Shaping a minibinder against a NEDD8 family protein

A leucine juts from the C-terminal tail of this NEDD8 family protein, a greasy side chain on a stretch that ends in arginine, two glycines and asparagine. That tail and the neighbouring face of the sheet formed the site for a helical minibinder of 91 residues. All structures and effects on binding described here were computed, not measured.

Target sequence: MQIKVKTLTGRDMPLDVEPQDKIIRIKEMMEEKEGISPAQQRLIFNGSQLNDDQTVQEAGIQAGASLHLVLTLRGGN

Starting binder: SAQARILAQAERVERELERFKRHFERWKGGRASRASLVAFRARLKKRLWRLIMRAVTAGGLSERLLRRIQALKEDFQDTMGEVERELRAAQ

Modelled complex:
Amino acid sequence: MQIKVKTLTGRDMPLDVEPQDKIIRIKEMMEEKEGISPAQQRLIFNGSQLNDDQTVQEAGIQAGASLHLVLTLRGGN
Amino acid sequence: SAQARILAQAERVERELERFKRHFERWKGGRASRASLVAFRARLKKRLWRLIMRAVTAGGLSERLLRRIQALKEDFQDTMGEVERELRAAQ
């Protein structure tokens, strides 16, 4: 099923995912596209931050869903 | 409107970052404690994160406002890089 991942400045990236895929898999797909490590990624759906160990199904993500990608703020390194 | 409220929040965080930069200068000059600097950094980081979360979930914000928030994020991260270097170098 297809979902969209959006960044703060409006880039939309379509991804194909399955209900059993974990959120960490989405972050890995984003790393392949954008070069940003999963550790720096935060995915938000319905106003809540998703956990890496959740599945797409457990998060309530359905076809056509929009997820937001935000990069972590660093206090230093 | 959401646009207006988020703009006001962005302006507040911008002012807080400028206040933080002045506090960092005071710390470098021996006129503020390490603890107060670290506490201010934590508070500012939380406020900026909240602004970013509201911006990404609101939808429909102008390009100009989104670029302003992105620039604020970049300024924060640059500032924190310098702060980290100075904290490591101190004592």
């Amino acid at each position: 099923m297809q979902i969209k991942v959006k960044t703060l400045t409006g880039r939309d990236m379509p991804l194909d995912v399955e209900p059993q895929d974990k959120i960490i898999r989405i972050k890995e797909m984003m790393e392949e596209k954008e070069g940003i490590s999963p550790a720096q990624q935060r995915l938000i759906f319905n106003g809540s931050q998703l956990n890496d160990d959740q599945t797409v199904q457990e998060a309530g993500i359905q076809a056509g869903a929009s997820l937001h990608l935000v990069l972590t703020l660093r206090g230093g390194n | 409107s959401a646009q207006a409220r988020i703009l006001a929040q962005a302006e507040r965080v911008e002012r807080e970052l400028e206040r933080f930069k002045r506090h960092f200068e005071r710390w470098k000059g021996g006129r503020a404690s390490r603890a107060s600097l670290v506490a201010f950094r934590a508070r500012l980081k939380k406020r900026l994160w909240r602004l970013i979360m509201r911006a990404v979930t609101a939808g429909g914000l102008s390009e100009r406002l989104l670029r302003r928030i992105q620039a604020l994020k970049e300024d924060f991260q640059d500032t924190m890089g310098e702060v980290e270097r100075e904290l490591r170098a101190a004592q």

The tail leucine was the target's Leu73. Beside it, the target's strands presented Arg42, Ile44, His68, Val70 and Leu71, and a loop carried Leu8 and Thr9. The binder's helix 2 lay across the sheet and tail, while helix 3 ran from the loop to the tail. Each trial edited the best design so far, called the current lead, which at first was the starting binder. Edited residues always belong to the binder, and the residues they touch to the target.

Trial 1 made Gln70Ile + Glu84Ser in helix 3. Gln70 had rested on the target's Leu8 and Thr9, and Glu84 had grazed the tail's tip. The pair was predicted to be highly detrimental to binding. No reliable pose emerged, leaving no new contacts to explain why.

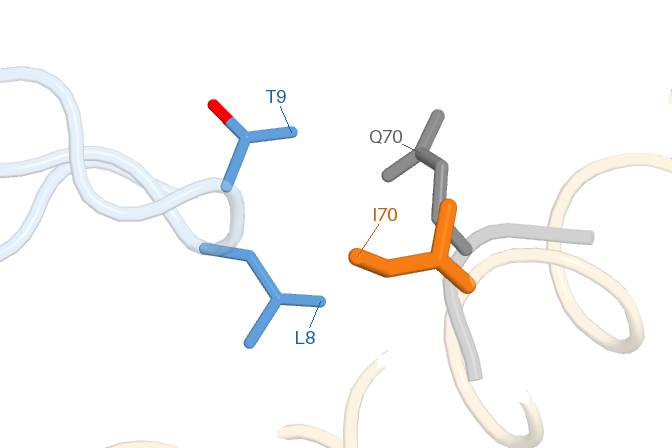
Gln70Ile is shown by the target's Leu8 and Thr9, with the old side chain gray, the new one orange and target residues blue. Here and below, any dashes link polar atoms that lie close in one sampled model; some don't hold up in repeat predictions, and the text doesn't count them.

Trial 2 tried Trp49Gln + Thr57Asp in helix 2. Trp49 had covered the target's Arg42, Val70 and Leu73, while Thr57 had brushed Ile44 and Gly47. Predicted binding came out far weaker than for the current lead, and the binder could not be placed with confidence. Both edits put more polar groups near greasy surface, a plausible cost.

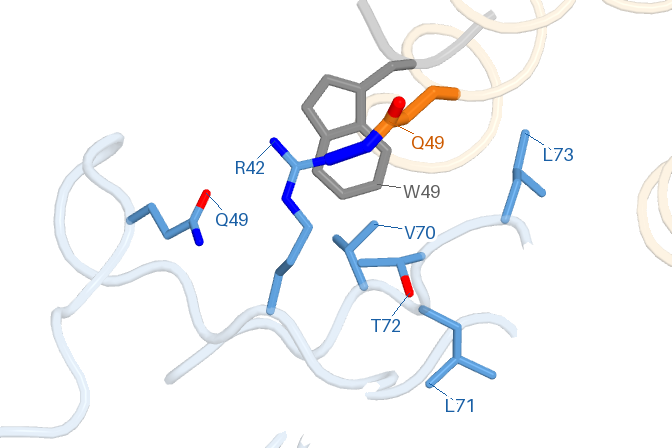
Trp49Gln is shown with the target's Arg42, Val70 and Leu73.

Trial 3 combined Leu48Met + Trp49Tyr + Val56Ser. Leu48 had shared the target's Leu73 with Trp49, and Val56 had touched Leu8, His68 and Val70. Modelled binding went down sharply, and the pose became uncertain. A smaller ring and a polar serine may have thinned the nonpolar face of helix 2.

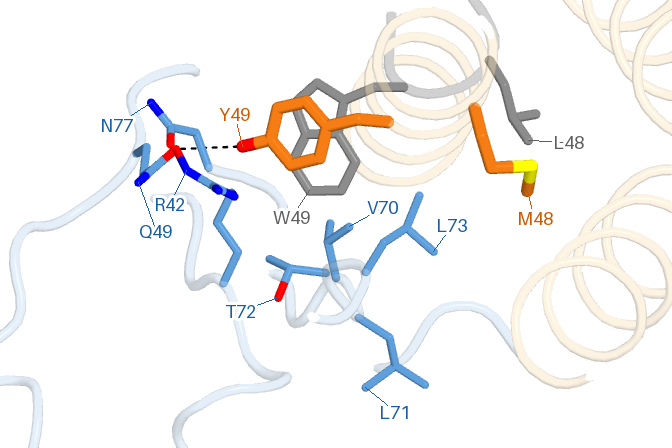
Trp49Tyr and Leu48Met appear with the target's Arg42, Val70 and Leu73.

Trial 4 introduced Lys45Tyr + Met53Gln + Ile69Val. Lys45 had lain against the target's Leu73 and hydrogen-bonded to its backbone, Met53 had covered Ile44, and Ile69 had just reached Leu8. The predicted complex weakened greatly and had no dependable arrangement. With three parts of the site altered, no single edit could be blamed.

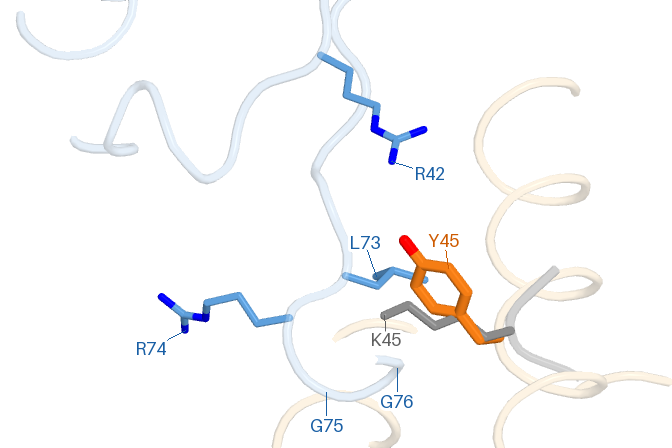
Lys45Tyr is drawn beside the target's Arg42 and tail residues Leu73 to Gly76.

Trial 5 made Glu63Gln + Gln77Asn in helix 3. Glu63 had lacked a steady partner, and Gln77 had hydrogen-bonded to the backbone of the target's Arg74. Per the model, the pair boosted affinity, and this design became the current lead. The binder's Asn77 kept the bond and also packed against Arg74, while Gln63 grazed Thr9. Elsewhere, the binder's Met80 settled on Arg74, Glu84 formed a salt bridge with it, and Ile69 met Leu8. The shorter amide may have drawn the tail closer, though neither edit was tested alone.

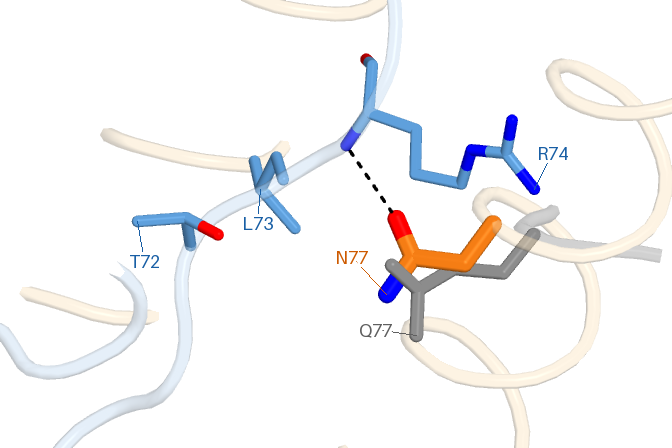
Gln77Asn is shown with the target's Thr72, Leu73 and Arg74.

Trial 6 tried Ala39Arg + Arg41Met + Lys73Trp. Ala39 had made no lasting contact, Arg41 had skimmed the target's Gly75 and Gly76, and Lys73 had leaned on Leu73. The predicted interaction lost much of its strength, and no trustworthy pose remained. Tryptophan may have been too bulky beside the tail.

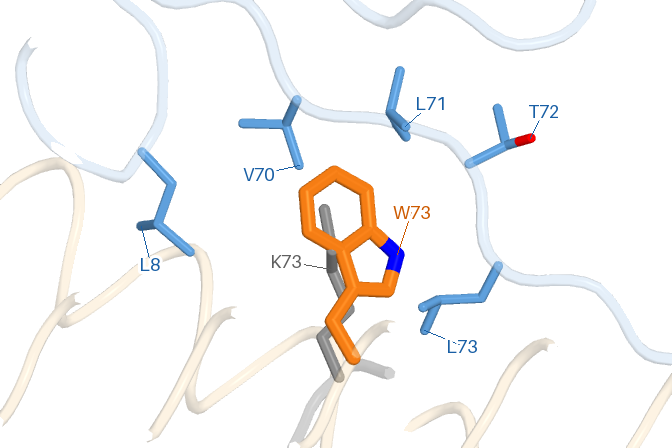
Lys73Trp appears among the target's Leu8, Val70, Leu71 and Leu73.

Trial 7 paired Leu66Phe + Gln70Glu. Leu66 had lightly touched the target's Leu8 and Thr9, and Gln70 had packed on Leu8. The pair was predicted to be detrimental to binding. Phe66 reached Leu8, but Glu70 sat against Thr9 and the binder's Ile69 lost Leu8. The larger ring or the new charge may have unsettled the fit around this loop.

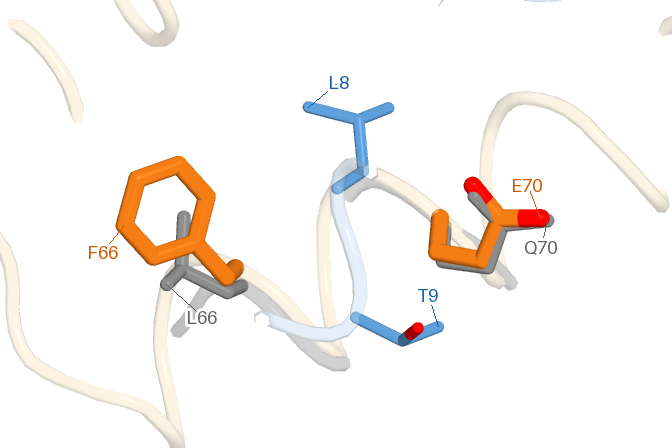
Gln70Glu and Leu66Phe are shown by the target's Leu8 and Thr9.

Trial 8 made Lys73Ile + Phe76Tyr, at two positions that had both touched the target's Leu73. Predicted binding came out stronger, and this became the current lead. Ile73 now lay on the target's Leu71, and Tyr76 kept Leu73 while packing on Arg74 and hydrogen-bonding to its backbone. The binder's Trp49 also gained Ile44 and Gln49, and its Asn77 bonded to the backbone of Thr72. Isoleucine likely suited the greasy strand, while tyrosine added a hydroxyl without giving up the ring.

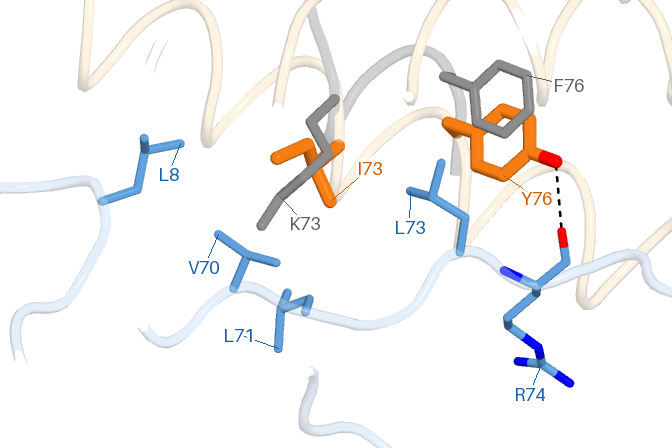
Phe76Tyr and Lys73Ile appear with the target's Leu71, Leu73 and Arg74.

Trial 9 tried Arg41Lys + Asn77Asp. Arg41 had rested on the target's Gly75, and the binder's Asn77 had bonded to the backbones of Thr72 and Arg74. Modelled binding dropped steeply, with no convincing placement. Unlike asparagine, a charged aspartate side chain cannot donate a hydrogen bond to a backbone carbonyl, which may have mattered.

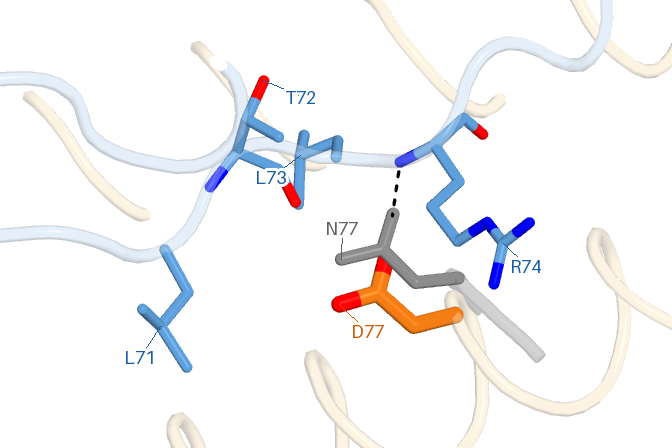
Asn77Asp is drawn with the target's Leu71, Thr72, Leu73 and Arg74.

Trial 10 introduced Leu66Val + Tyr76Arg. Leu66 had packed on the target's Leu8, and Tyr76 had held Leu73 and Arg74. The computed complex weakened severely, and its geometry was uncertain. Arginine would remove the ring and bring positive charge near Arg74, while valine might fall short of Leu8.

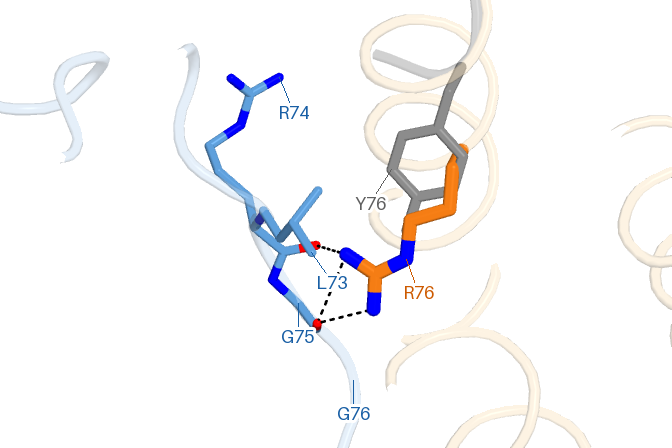
Tyr76Arg is shown along the target's tail from Leu73 to Gly76.

Trial 11 combined Trp49Tyr + Val56Glu. Trp49 by then spanned the target's Arg42, Ile44, Gln49, Val70 and Leu73, and Val56 sat on His68. Per the model, affinity fell a long way, and no reliable pose was found. Shrinking the ring while placing a charge near the greasy sheet was probably costly.

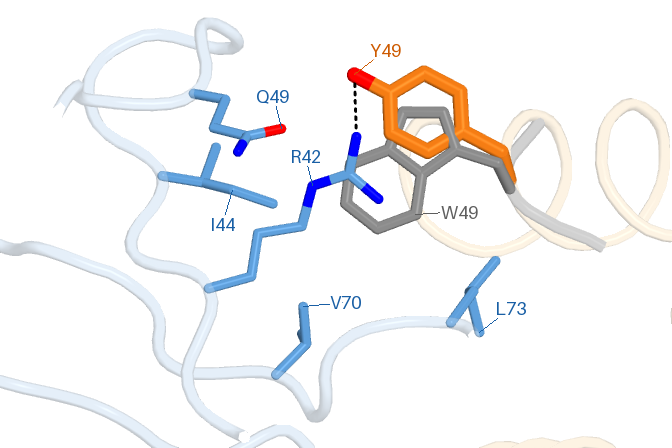
Trp49Tyr appears with the target's Arg42, Ile44, Gln49, Val70 and Leu73.

Trial 12 made Arg41Met + Trp49Tyr, changing the residue on the target's Gly75 and the ring spanning sheet and tail. The predicted interaction lost strength against the current lead. Met41 found no steady partner, and Tyr49 only grazed Arg42 and Leu73. Tyrosine's single ring seemed too small to cover what tryptophan had.

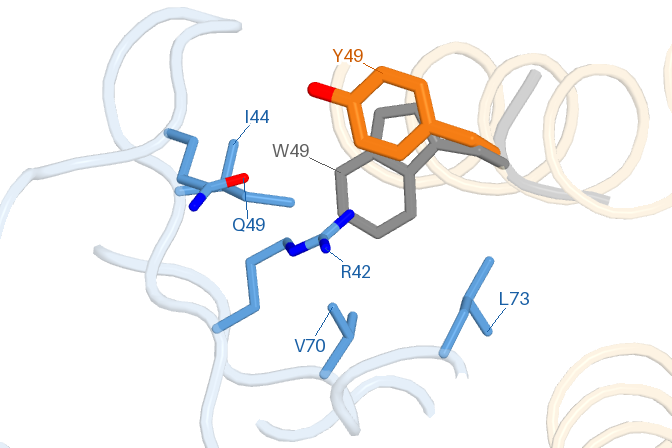
Trp49Tyr is shown by the target's Arg42, Ile44, Val70 and Leu73.

Trial 13 tried Trp49Tyr + Gln63Leu + Gln70Leu. Besides the broad contact made by Trp49, Gln63 had hydrogen-bonded to the backbone of the target's Thr9, and Gln70 had packed on that residue. The set was predicted to be very detrimental to binding. Tyr49 retained only Arg42, Leu63 lost contact, and Leu70 took up Leu8 as the binder's Ile69 left it. The added nonpolar surface apparently could not repay the lost coverage and hydrogen bond.

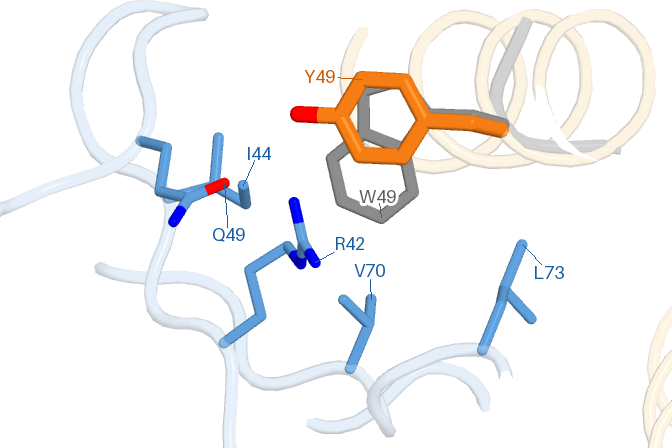
Trp49Tyr is drawn against the target's Arg42, Ile44, Gln49 and Val70.

Trial 14 paired Met53Phe + Ile69Leu. Met53 had covered the target's Ile44 and Gly47, and Ile69 had touched Leu8. Predicted binding came out weaker than for the current lead. Phe53 kept only Gly47, Leu69 had no stable contact, and the binder's Trp49 lost the target's Gln49. Both replacements were nonpolar, so shape was the likely problem.

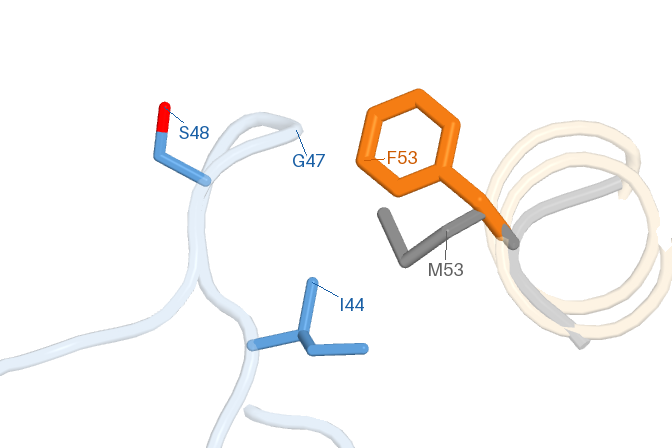
Met53Phe appears with the target's Ile44, Gly47 and Ser48.

Trial 15 made Arg41Met + Trp49Tyr + Tyr76Phe, adding to the edits of trial 12 the removal of a hydroxyl from the ring on the target's Leu73 and Arg74. Modelled binding went down relative to the current lead. Met41 touched Gly75, Tyr49 held only Arg42, and Phe76 kept Leu73 but lost Arg74, although the binder's Lys45 regained its bond to the Leu73 backbone. Since trial 12 had also fallen, the hydroxyl's own worth stayed unclear.

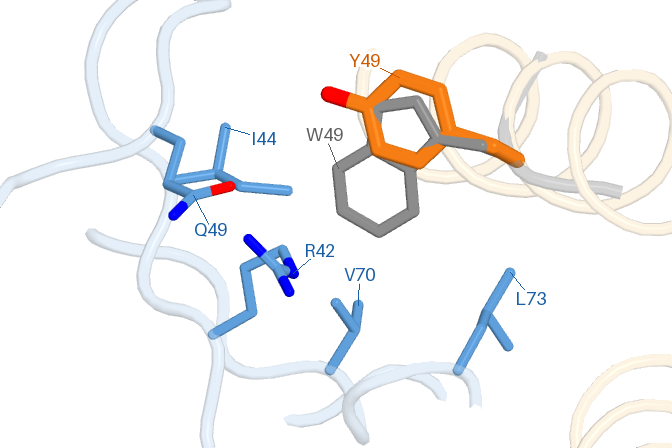
Trp49Tyr is shown near the target's Arg42, Ile44 and Leu73.

Trial 16 introduced Leu17Phe + Val56Ile + Thr57Ala. Val56 had packed on the target's His68, whereas Thr57 and Leu17, the latter in helix 1, had no steady target contact. The predicted complex strengthened, and all three edits passed into the current lead. Ile56 still touched His68, and the other two remained out of contact, so the contacts did not explain the gain. A snugger fit or a steadier helical bundle was possible.

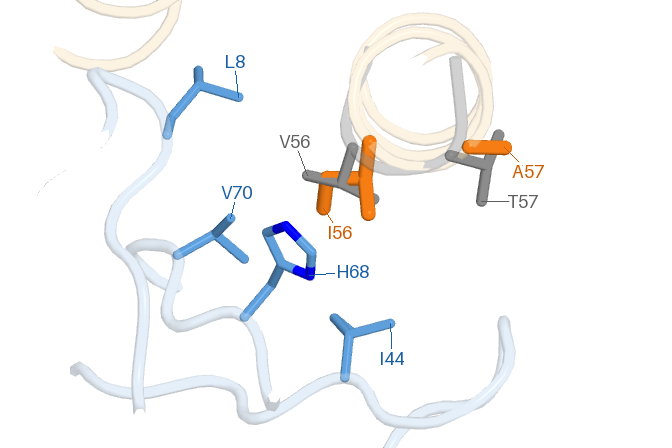
Val56Ile and Thr57Ala appear with the target's Leu8, Ile44, His68 and Val70.

Trial 17 tried Arg41Met + Asn77Asp, replacing the contact with the target's Gly75 and the amide bonded to Thr72 and Arg74. Per the model, affinity was greatly lowered. Met41 had no lasting contact. Asp77 packed on Thr72 and Arg74, but its backbone partners were now Leu73 and Arg74, and the binder's Ile73 lost Leu71. Aspartate may have repositioned the tail, although here, as in trial 9, Arg41 had changed too.

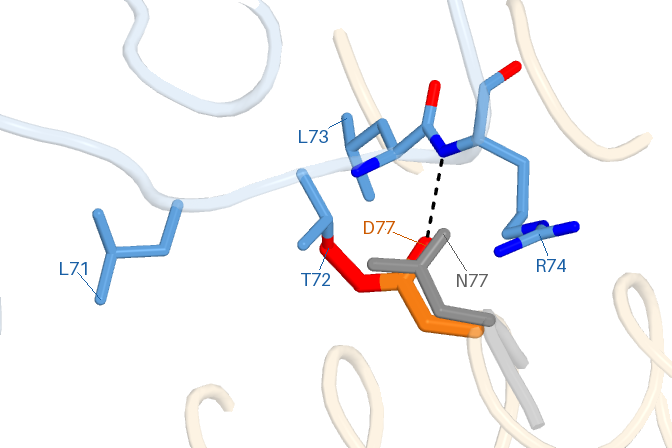
Asn77Asp is shown with the target's Leu71, Thr72, Leu73 and Arg74.

Trial 18 paired Ile56Leu + Leu66His. Ile56 had rested on the target's His68, and Leu66 on Leu8. The predicted interaction lost a great deal of strength. Yet Leu56 touched both His68 and Val70, and His66 packed on Leu8 and bonded to its backbone. These added contacts did not explain the loss, though burying a polar ring against leucine may have carried a cost.

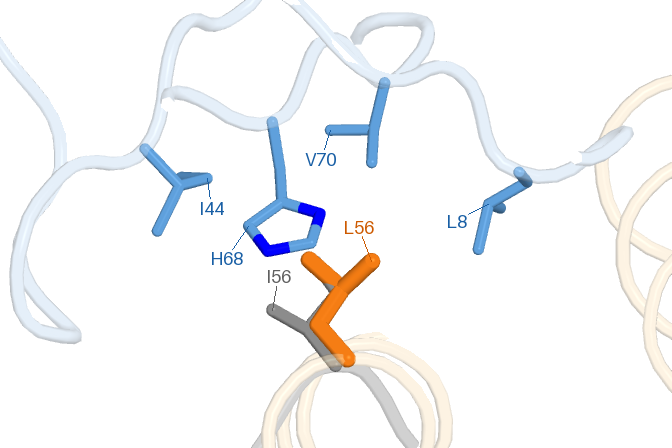
Ile56Leu is drawn with the target's Leu8, Ile44, His68 and Val70.

Trial 19 made Arg41Lys + Lys45Asn + Leu48Tyr. Arg41 had touched the target's Gly75, Lys45 and Leu48 had packed on Leu73, and Lys45 had bonded to the backbones of the target's Gly75 and Asn77. The set was predicted to be strongly detrimental to binding. Lys41 bonded to the Gly75 backbone and Tyr48 kept Leu73, but Asn45 merely brushed the tail, and the binder's Tyr76 no longer packed on Arg74. Asparagine probably lacked lysine's reach.

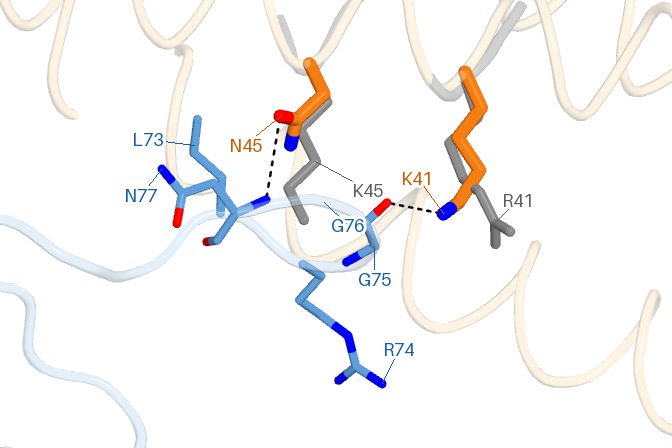
Lys45Asn and Arg41Lys appear along the target's tail from Leu73 to Asn77.

The best design overall came from trial 16 and carried Leu17Phe + Val56Ile + Thr57Ala + Glu63Gln + Lys73Ile + Phe76Tyr + Gln77Asn. Its predicted binding was far better than that of the starting binder, and its interface was modelled with confidence.

Final binder: SAQARILAQAERVEREFERFKRHFERWKGGRASRASLVAFRARLKKRLWRLIMRAIAAGGLSQRLLRRIQALIEDYNDTMGEVERELRAAQ

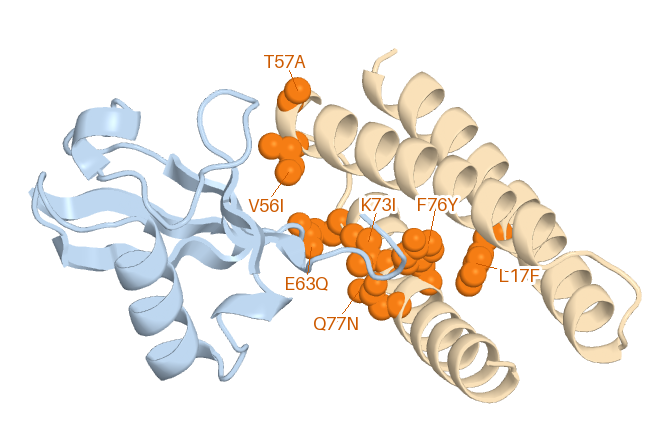
The whole final complex is shown with the target pale blue, the binder pale orange and side chains that differ from the start as orange spheres.

Because edits always came in groups, the lessons for single positions were inferences. The predictions favored surrounding the target's Leu73 with the binder's Lys45, Leu48, Trp49, Ile52 and Tyr76. Tryptophan at 49 bridged tail and sheet, and every design that replaced it fared worse. Across the sheet, they favored flexible Met53 on the target's Ile44 and branched Ile56 and Ile73 on His68 and Leu71. At the loop, they favored Leu66 and Ile69 on the target's Leu8, with the amide of Gln63 bonded to the Thr9 backbone.

Along the tail, the predictions favored hydrogen bonds to the target's backbone from the binder's Lys45, Tyr76 and Asn77, with Arg41 against Gly75, Met80 against Arg74 and Glu84 pairing with that arginine's charge. They disfavored designs with a smaller side chain at binder position 49, a polar one at 56, aspartate at 77, arginine at 76, or aromatic rings at 45, 53, 66 or 73. In the model, this target wanted closely fitted nonpolar side chains over its leucines and sheet, and well-placed polar groups holding the backbone of its tail.